Substitutions in a minibinder against the addiction module toxin RelE

Target, the addiction module toxin RelE from Bacillota: MNKITFESYKRKNGHDEFIEWIQKLPKKDSAKLLRIIKETEVNGMLVAQRLKWVKKIDTNLYELRSKVGSNIQRAIYFHVVNGRYVITHGFTKKNAKTPLHEIEHAKEIRKEWYNHEN

Starting binder: MTKEERQKIIQKIIDYLDKHGAMLQKNSDGTVYVIPNPFFPDRPPPSPEQKKTFDELAKIYEILDKLD

Predicted starting complex, target first:
């Protein structure tokens, strides 16, 4: 009941932006981000926050954070109910702050998720 | 009420709760209640007035969730 889970948004046509992006990453980068996601599910948000794996970026928008050398990966997510967290998409970060267009993209996906049966 | 209208209300409830360091939980029997958002471990407990608002929002969510 109090277990948390991450899922990525999958459109009705089967398109999953996060999965498609992660499949194009270098193997070490994708493996690290997926491990951070899994460890967050296992250990909970408090531990993930203490380890700096997650950060709040806007109202009900958060990011998962991963780094391999100089390669910085982010995945934006939001919460719904029952410890369900939905990943909107991922991106490679080039500066210290999450770009505004990535936040806006995540809000578009979240609105899409709310407007469809999930 | 349309499905679109229902989903807009649900999003507003979740956003309001998130702004106040809270989120929704659902029991196996379908009843809904508010819990602290674990992302904010140091946030103080809600005031009695805020708790009343949270409880009302959880009841609204519960009703809307059952309208499918």

All structures and all changes in binding were computed, not measured.

Round 1. The substitution p.Lys8Glu reversed a charge in the binder's first helix, where Lys8 had no steady contact with the target. Introducing it gave a decline in predicted binding, and the starting design was kept. Glu8 found no steady partner either, so the contacts did not explain the loss.

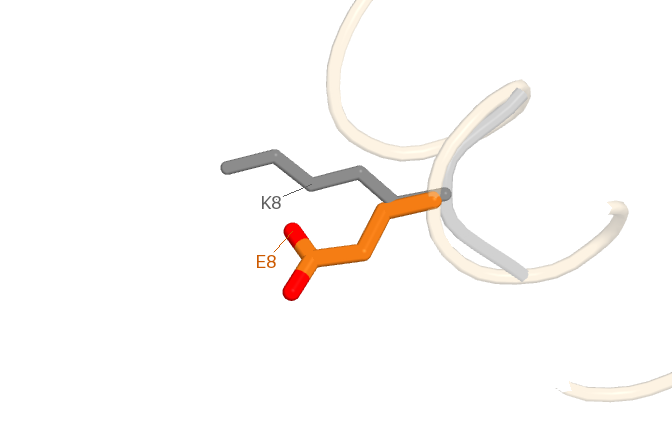
Close-up of p.Lys8Glu, with the old side chain gray and the new one orange; target residues, blue in the close-ups, were too distant to be drawn here. In every panel, a dashed line is a polar contact in that particular model; the text follows the consensus of the predictions, so the two can differ.

Round 2. In the binder's first strand, p.Met23Val replaced a methionine that rested against target His79. Taken on its own, it appeared to disfavor predicted binding and was not retained. Val23 still touched His79, but its short, branched side chain may have fitted that surface less well than the longer, flexible methionine.

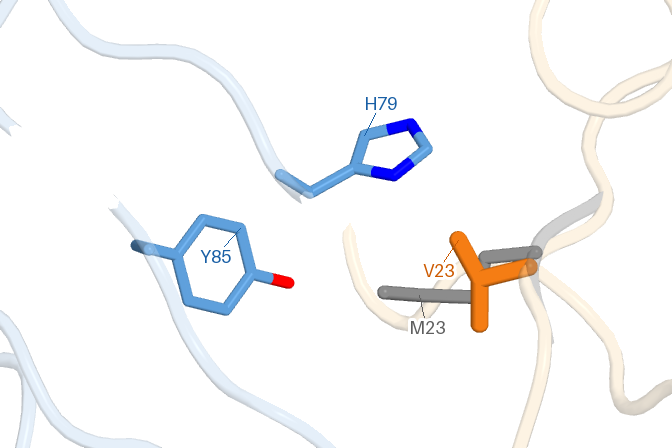
The binder substitution p.Met23Val, with target His79 and Tyr85.

Round 3. The combination p.Gln11Glu/p.Lys26Thr/p.Phe40Gln altered three parts of the binder. Gln11 in the first helix lay against target Tyr114, the backbone of Lys26 in the first strand hydrogen-bonded to target Asn82, and Phe40 in a loop touched target Lys56. With these substitutions, the binder was expected to bind far less avidly, and they were discarded. The variant could not be placed on the target with confidence, so its contacts were unknown, and the loss could not be assigned to any one substitution.

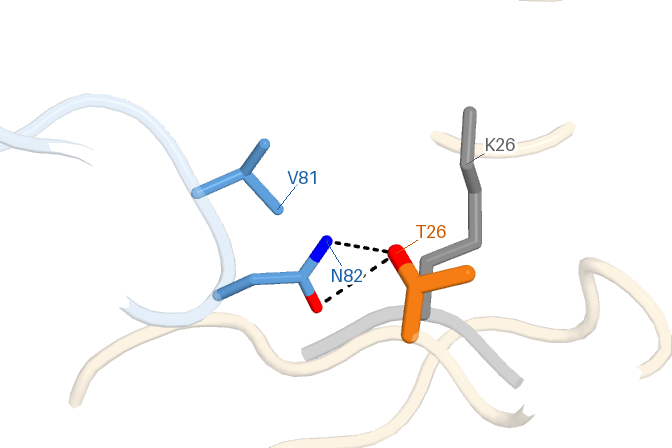
The binder substitution p.Lys26Thr, with target Val81 and Asn82.

Round 4. In the binder's second helix, p.Tyr61Leu removed an aromatic ring that leaned on target Val81. When it came to this substitution, predicted binding got much worse, and Tyr61 was kept. No reliable model of the complex emerged. Since leucine is also hydrophobic, the tyrosine probably supplied something more, such as the reach or breadth to cover Val81 or to support the binder's own fold.

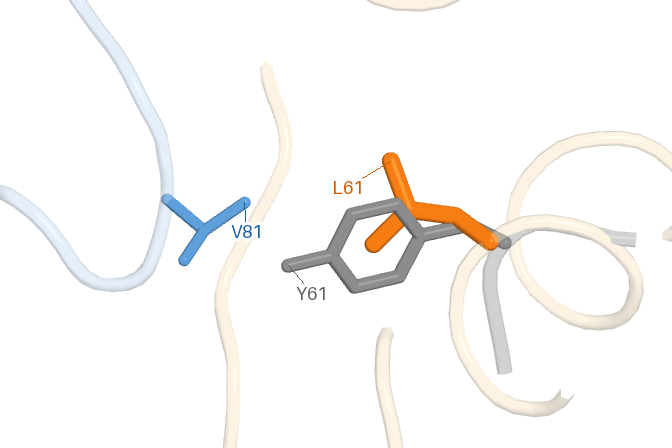
The binder substitution p.Tyr61Leu, with target Val81.

Round 5. The substitution p.Asp18Ser shortened and neutralized a side chain in the binder's first helix. Asp18 formed a salt bridge with target Lys56 and sat against target Asn60, Tyr62 and His79, hydrogen-bonding to the Asn60 backbone and to Tyr62 and His79. When introduced into this binder, serine severely impaired predicted binding, and the starting design remained the best design so far. The variant's position on the target was uncertain. Serine presumably lacked both the charge to pair with the lysine and the length to sustain this polar network.

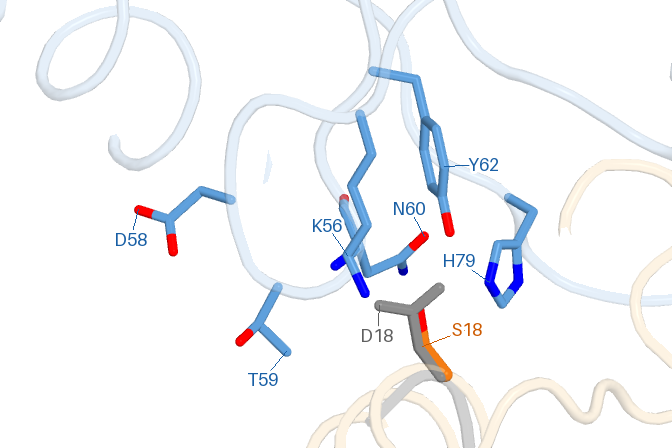
The p.Asp18Ser variant overlaid on the earlier design's pose, with target Lys56, Asn60, Tyr62 and His79 among the residues drawn.

Round 6. One helical turn from binder Asp18, p.Ile14Val trimmed a carbon from a side chain that contacted target Val80 and Tyr114. Introducing it gave an improvement in predicted binding, and this variant became the best design so far. Val14 kept Val80 and exchanged Tyr114 for target His79. The backbone of binder Asp18 gained a hydrogen bond to target Lys56, and binder Met23 and Ile35 came against target Asn82, although the bond from the binder's Lys26 backbone to Asn82 was lost. The smaller side chain may have let the helix settle more comfortably on the target.

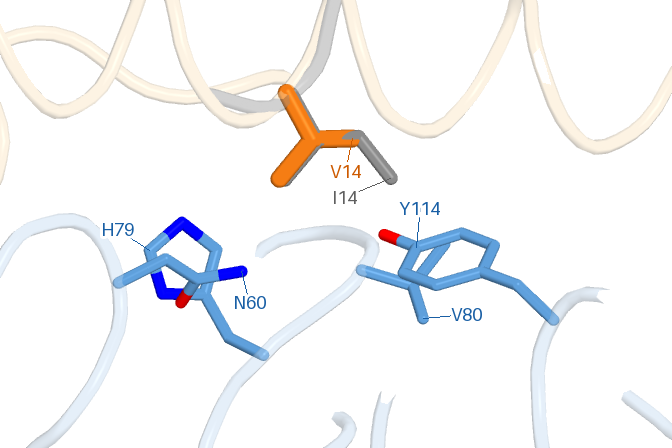
The binder substitution p.Ile14Val, with target Asn60, His79, Val80 and Tyr114.

Round 7. The substitution p.Phe39Asn placed a small polar residue in a binder loop. Phe39 nestled among target Gln49, Val54, Lys55, Lys56 and Tyr62, and its backbone hydrogen-bonded to Gln49. On its own, the change appeared to disfavor predicted binding strongly, and it was dropped. No trustworthy bound arrangement was obtained. The phenyl ring probably covered a broad patch formed by the valine, the tyrosine and the nonpolar parts of their neighbors, which a small amide could not do.

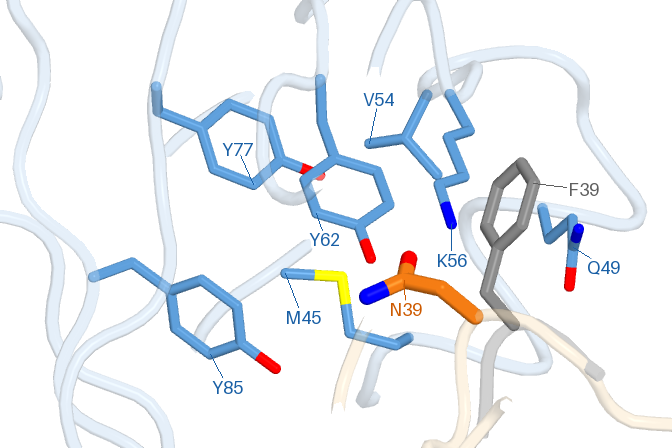
The binder substitution p.Phe39Asn, with target residues including Gln49, Val54, Lys56 and Tyr62.

Round 8. The substitution p.Lys19Asp reversed a charge in the binder's first helix. Lys19 had touched target Thr59 in the starting design but had no steady partner in the best design so far. With aspartate there, the binder was expected to bind more avidly, and the change was carried forward alongside p.Ile14Val. Asp19 lay against Thr59 and hydrogen-bonded to it. Binder Gln25 replaced Met23 in packing against target Asn82, while binder Val14 lost target Val80 and the binder's Asp18 backbone lost its bond to target Lys56. The new hydrogen bond, perhaps helped by a more suitable charge near Lys56, was a plausible source of the gain.

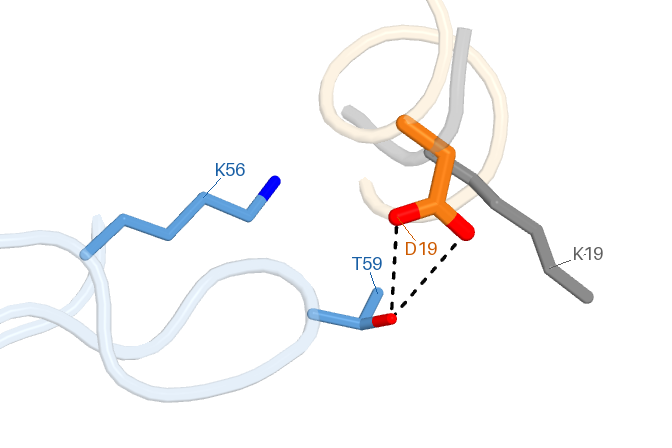
The binder substitution p.Lys19Asp, with target Lys56 and Thr59.

Round 9. The pair p.Leu24Ala/p.Phe40Asp replaced two large hydrophobic residues of the binder. Leu24 in the first strand touched target Val81 and shared a backbone-to-backbone hydrogen bond with target Asn82, while Phe40 rested on target Lys56. For this pair, predicted binding got much worse, and neither substitution was kept. The complex could not be modelled with confidence. Lost nonpolar packing was a likely cause, although the two effects could not be separated.

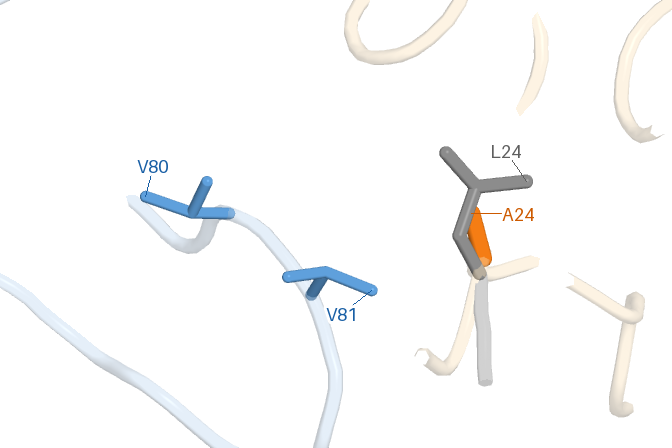
The binder substitution p.Leu24Ala overlaid on the earlier design's pose, with target Val80 and Val81.

Round 10. The pair p.Asp15Glu/p.Tyr61Ser changed residues in the binder's first and second helices, where Asp15 contacted target Thr59 and Tyr61 contacted target Val81. When introduced together, they greatly impaired predicted binding, and the variant was set aside. Glu15 kept Thr59 and added a salt bridge with target Arg110, whereas Ser61 had no steady target contact. Binder Asp18 lost its packing against target Tyr62 and its hydrogen bond to target His79, and binder Leu24 lost its backbone bond with target Asn82. Given round 4, removal of the tyrosine was the likelier cause.

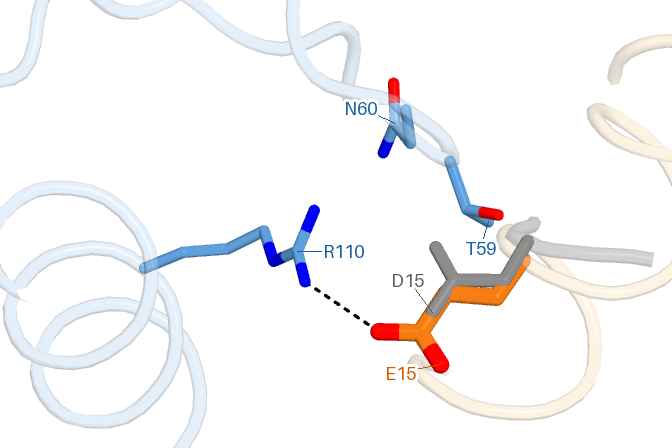
The binder substitution p.Asp15Glu, with target Thr59, Asn60 and Arg110.

Round 11. Both substitutions in p.Gln11Met/p.Asp15Glu lay in the binder's first helix, where Gln11 touched target Tyr114 and Asp15 touched target Thr59. Introducing them gave an improvement in predicted binding, and both joined the best design so far. Met11 stayed against Tyr114, and Glu15 again kept Thr59 while forming a salt bridge with target Arg110. Binder Met23 gained contact with target Tyr85, and binder Gln25 lost a hydrogen bond to target Asn2. Methionine may have suited the aromatic ring, and glutamate's extra length probably brought the arginine within reach, but neither was tested alone. The result further implicated Ser61 in the preceding loss.

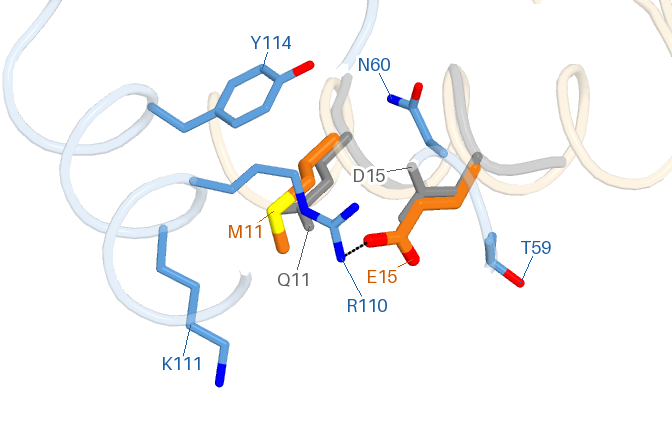
The binder substitutions p.Gln11Met/p.Asp15Glu, with target Thr59, Asn60, Arg110, Lys111 and Tyr114.

Round 12. The combination p.Val14Arg/p.Glu15Gln/p.Gln25Met altered the binder's first helix and first strand. Val14 touched target His79, Glu15 contacted target Thr59 and paired with target Arg110, and Gln25 lay against target Asn82 and hydrogen-bonded to it. Taken together, the changes appeared to disfavor predicted binding heavily, and none was retained. The variant had no dependable placement on the target. A bulky arginine in a confined site, a neutralized salt bridge and a lost side-chain hydrogen bond could each have contributed.

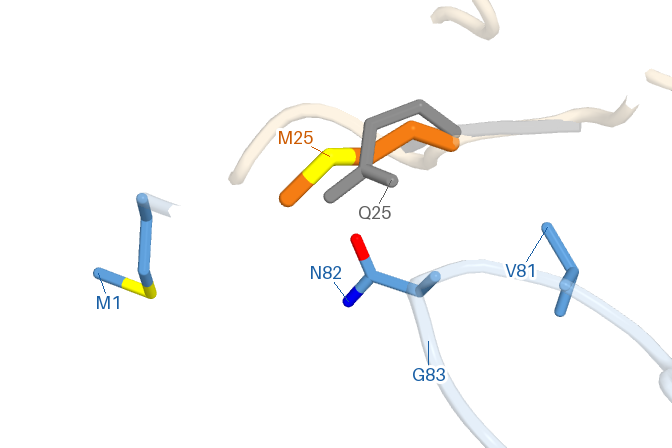
The binder substitution p.Gln25Met overlaid on the earlier design's pose, with target Met1, Val81, Asn82 and Gly83.

Round 13. The combination p.Gln7Ala/p.Met11Phe/p.Pro38Asp replaced two residues of the binder's first helix that touched target Tyr114, and a loop proline that touched target Met45. With these substitutions, the binder was expected to bind far less avidly, and the best design so far was unchanged. Ala7 contacted target Tyr114 and Asn115, and Phe11 contacted target Arg110 and Tyr114, but Asp38 only grazed target Leu46 and Gln49. Packing was lost between binder Asp18, Met23 and Lys26 and target Tyr62, Tyr85 and Asn82, respectively. Exchanging a rigid proline for a charge beside hydrophobic residues may have unsettled the loop, although no variant isolated that change.

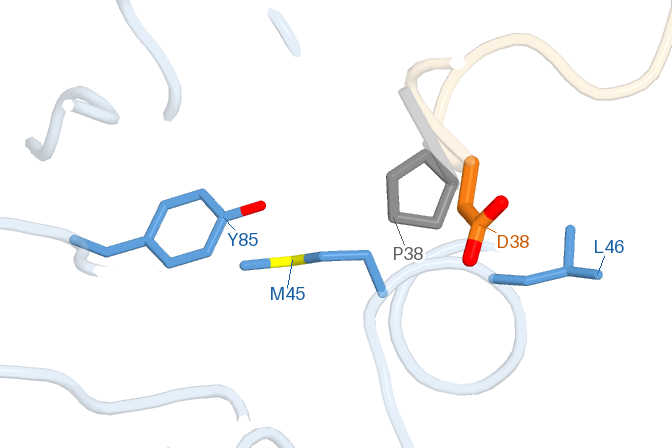
The binder substitution p.Pro38Asp, with target Met45, Leu46 and Tyr85.

Round 14. The combination p.Lys8Glu/p.Val14Ala/p.Lys26Met returned to three binder positions. Lys8 had no steady partner, Val14 touched target His79, and Lys26 rested on target Asn82 and bonded to it through the backbone. In this case predicted binding got better, and all three were carried forward. Glu8 only brushed target Lys111, Ala14 lightly touched target Asn60, His79, Val80 and Tyr114, and Met26 kept just the backbone bond. Binder Asp19 gained a salt bridge with target Lys56, binder Glu15 added packing against target Arg110, and binder Gln25 regained its bond to target Asn2. Hydrogen bonds from binder Asp18 to target His79 and from binder Asn37 to target Tyr62 were lost, as was the contact of binder Met23 with target Tyr85. Alanine may have let the helix seat its acidic residues better, but no substitution could be credited alone, and p.Lys8Glu by itself had been unfavorable in round 1.

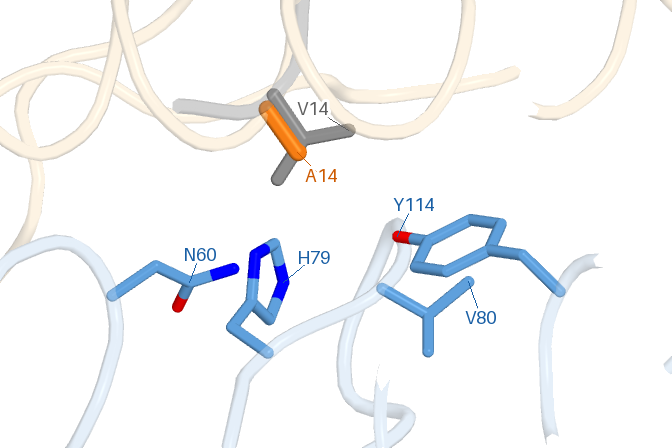
The binder substitution p.Val14Ala, with target Asn60, His79, Val80 and Tyr114.

Round 15. The substitution p.Glu15Lys reversed the charge of a binder helix residue that lay against target Thr59 and Arg110 and formed a salt bridge with the latter. When introduced into this binder, it sharply impaired predicted binding, and Glu15 was kept. The variant's bound position could not be established. Lysine would have removed the salt bridge and probably been repelled by the arginine.

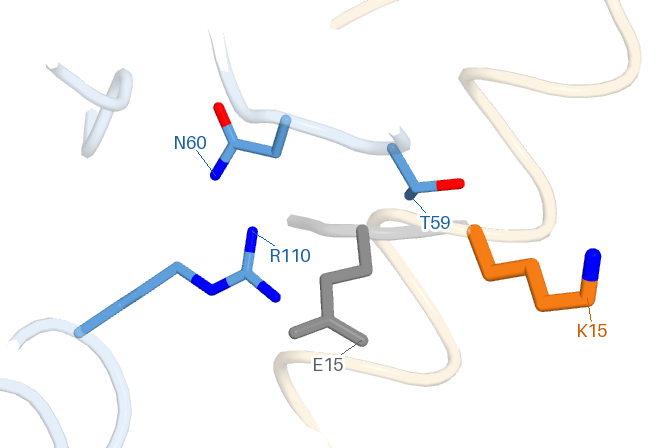
The binder substitution p.Glu15Lys, with target Thr59, Asn60 and Arg110.

Round 16. In the binder's first helix, p.Ile10Lys put a charged residue where isoleucine had leaned on target Tyr114. Introducing it gave no appreciable shift in predicted binding, and it was not adopted. Lys10 made only glancing contact with Tyr114, which suggested that close packing from this position was dispensable, perhaps because binder Gln7 and Met11 also covered the tyrosine.

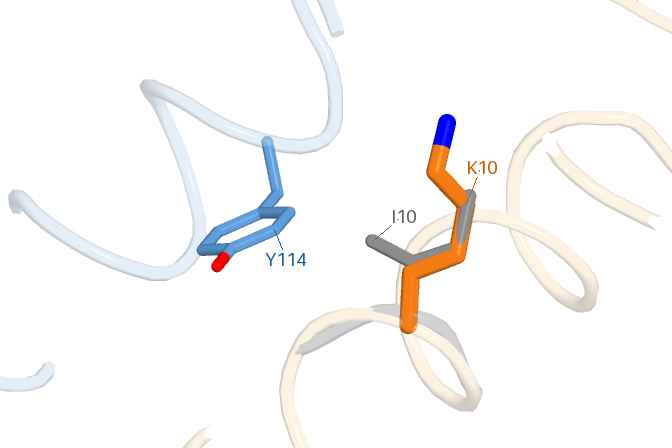
The binder substitution p.Ile10Lys, with target Tyr114.

The best design overall came from round 14 and carried p.Lys8Glu/p.Gln11Met/p.Ile14Ala/p.Asp15Glu/p.Lys19Asp/p.Lys26Met. Its interface was modelled with confidence, and it was predicted to bind far better than the starting design.

Final binder: MTKEERQEIIMKIAEYLDDHGAMLQMNSDGTVYVIPNPFFPDRPPPSPEQKKTFDELAKIYEILDKLD

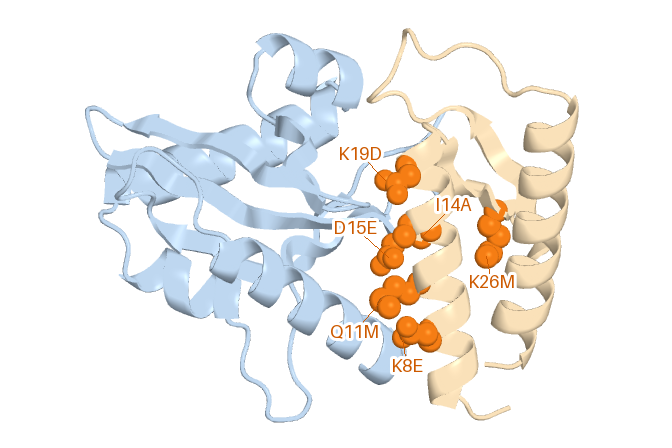
The whole final complex, with the target pale blue, the binder pale orange and the side chains that differ from the start as orange spheres.

The predictions favored a binder with an acidic face on its first helix: Glu15 paired with target Arg110, Asp18 engaged with target Lys56, Asn60 and Tyr62, and Asp19 reaching target Lys56 and Thr59. Beside these, they favored a small nonpolar residue at binder position 14. Methionine at position 11, against target Tyr114, belonged to an improved pair, while position 10 tolerated lysine.

Elsewhere in the binder, the predictions favored an aromatic ring at position 39, against the target patch around Val54, Lys56 and Tyr62, and methionine over valine at position 23, beside target His79. They also favored tyrosine at position 61, although its contact with target Val81 was not among those of the final model. Binder residues 24 to 26 engaged target Val81 and Asn82, partly through backbone hydrogen bonds. Binder Leu24, Gln25, Pro38 and Phe40 seemed prudent to keep, though each was changed only in combination. The clearest changes to avoid were a positive charge at position 15, loss of the carboxylate at position 18, and smaller, nonaromatic residues at positions 39 and 61.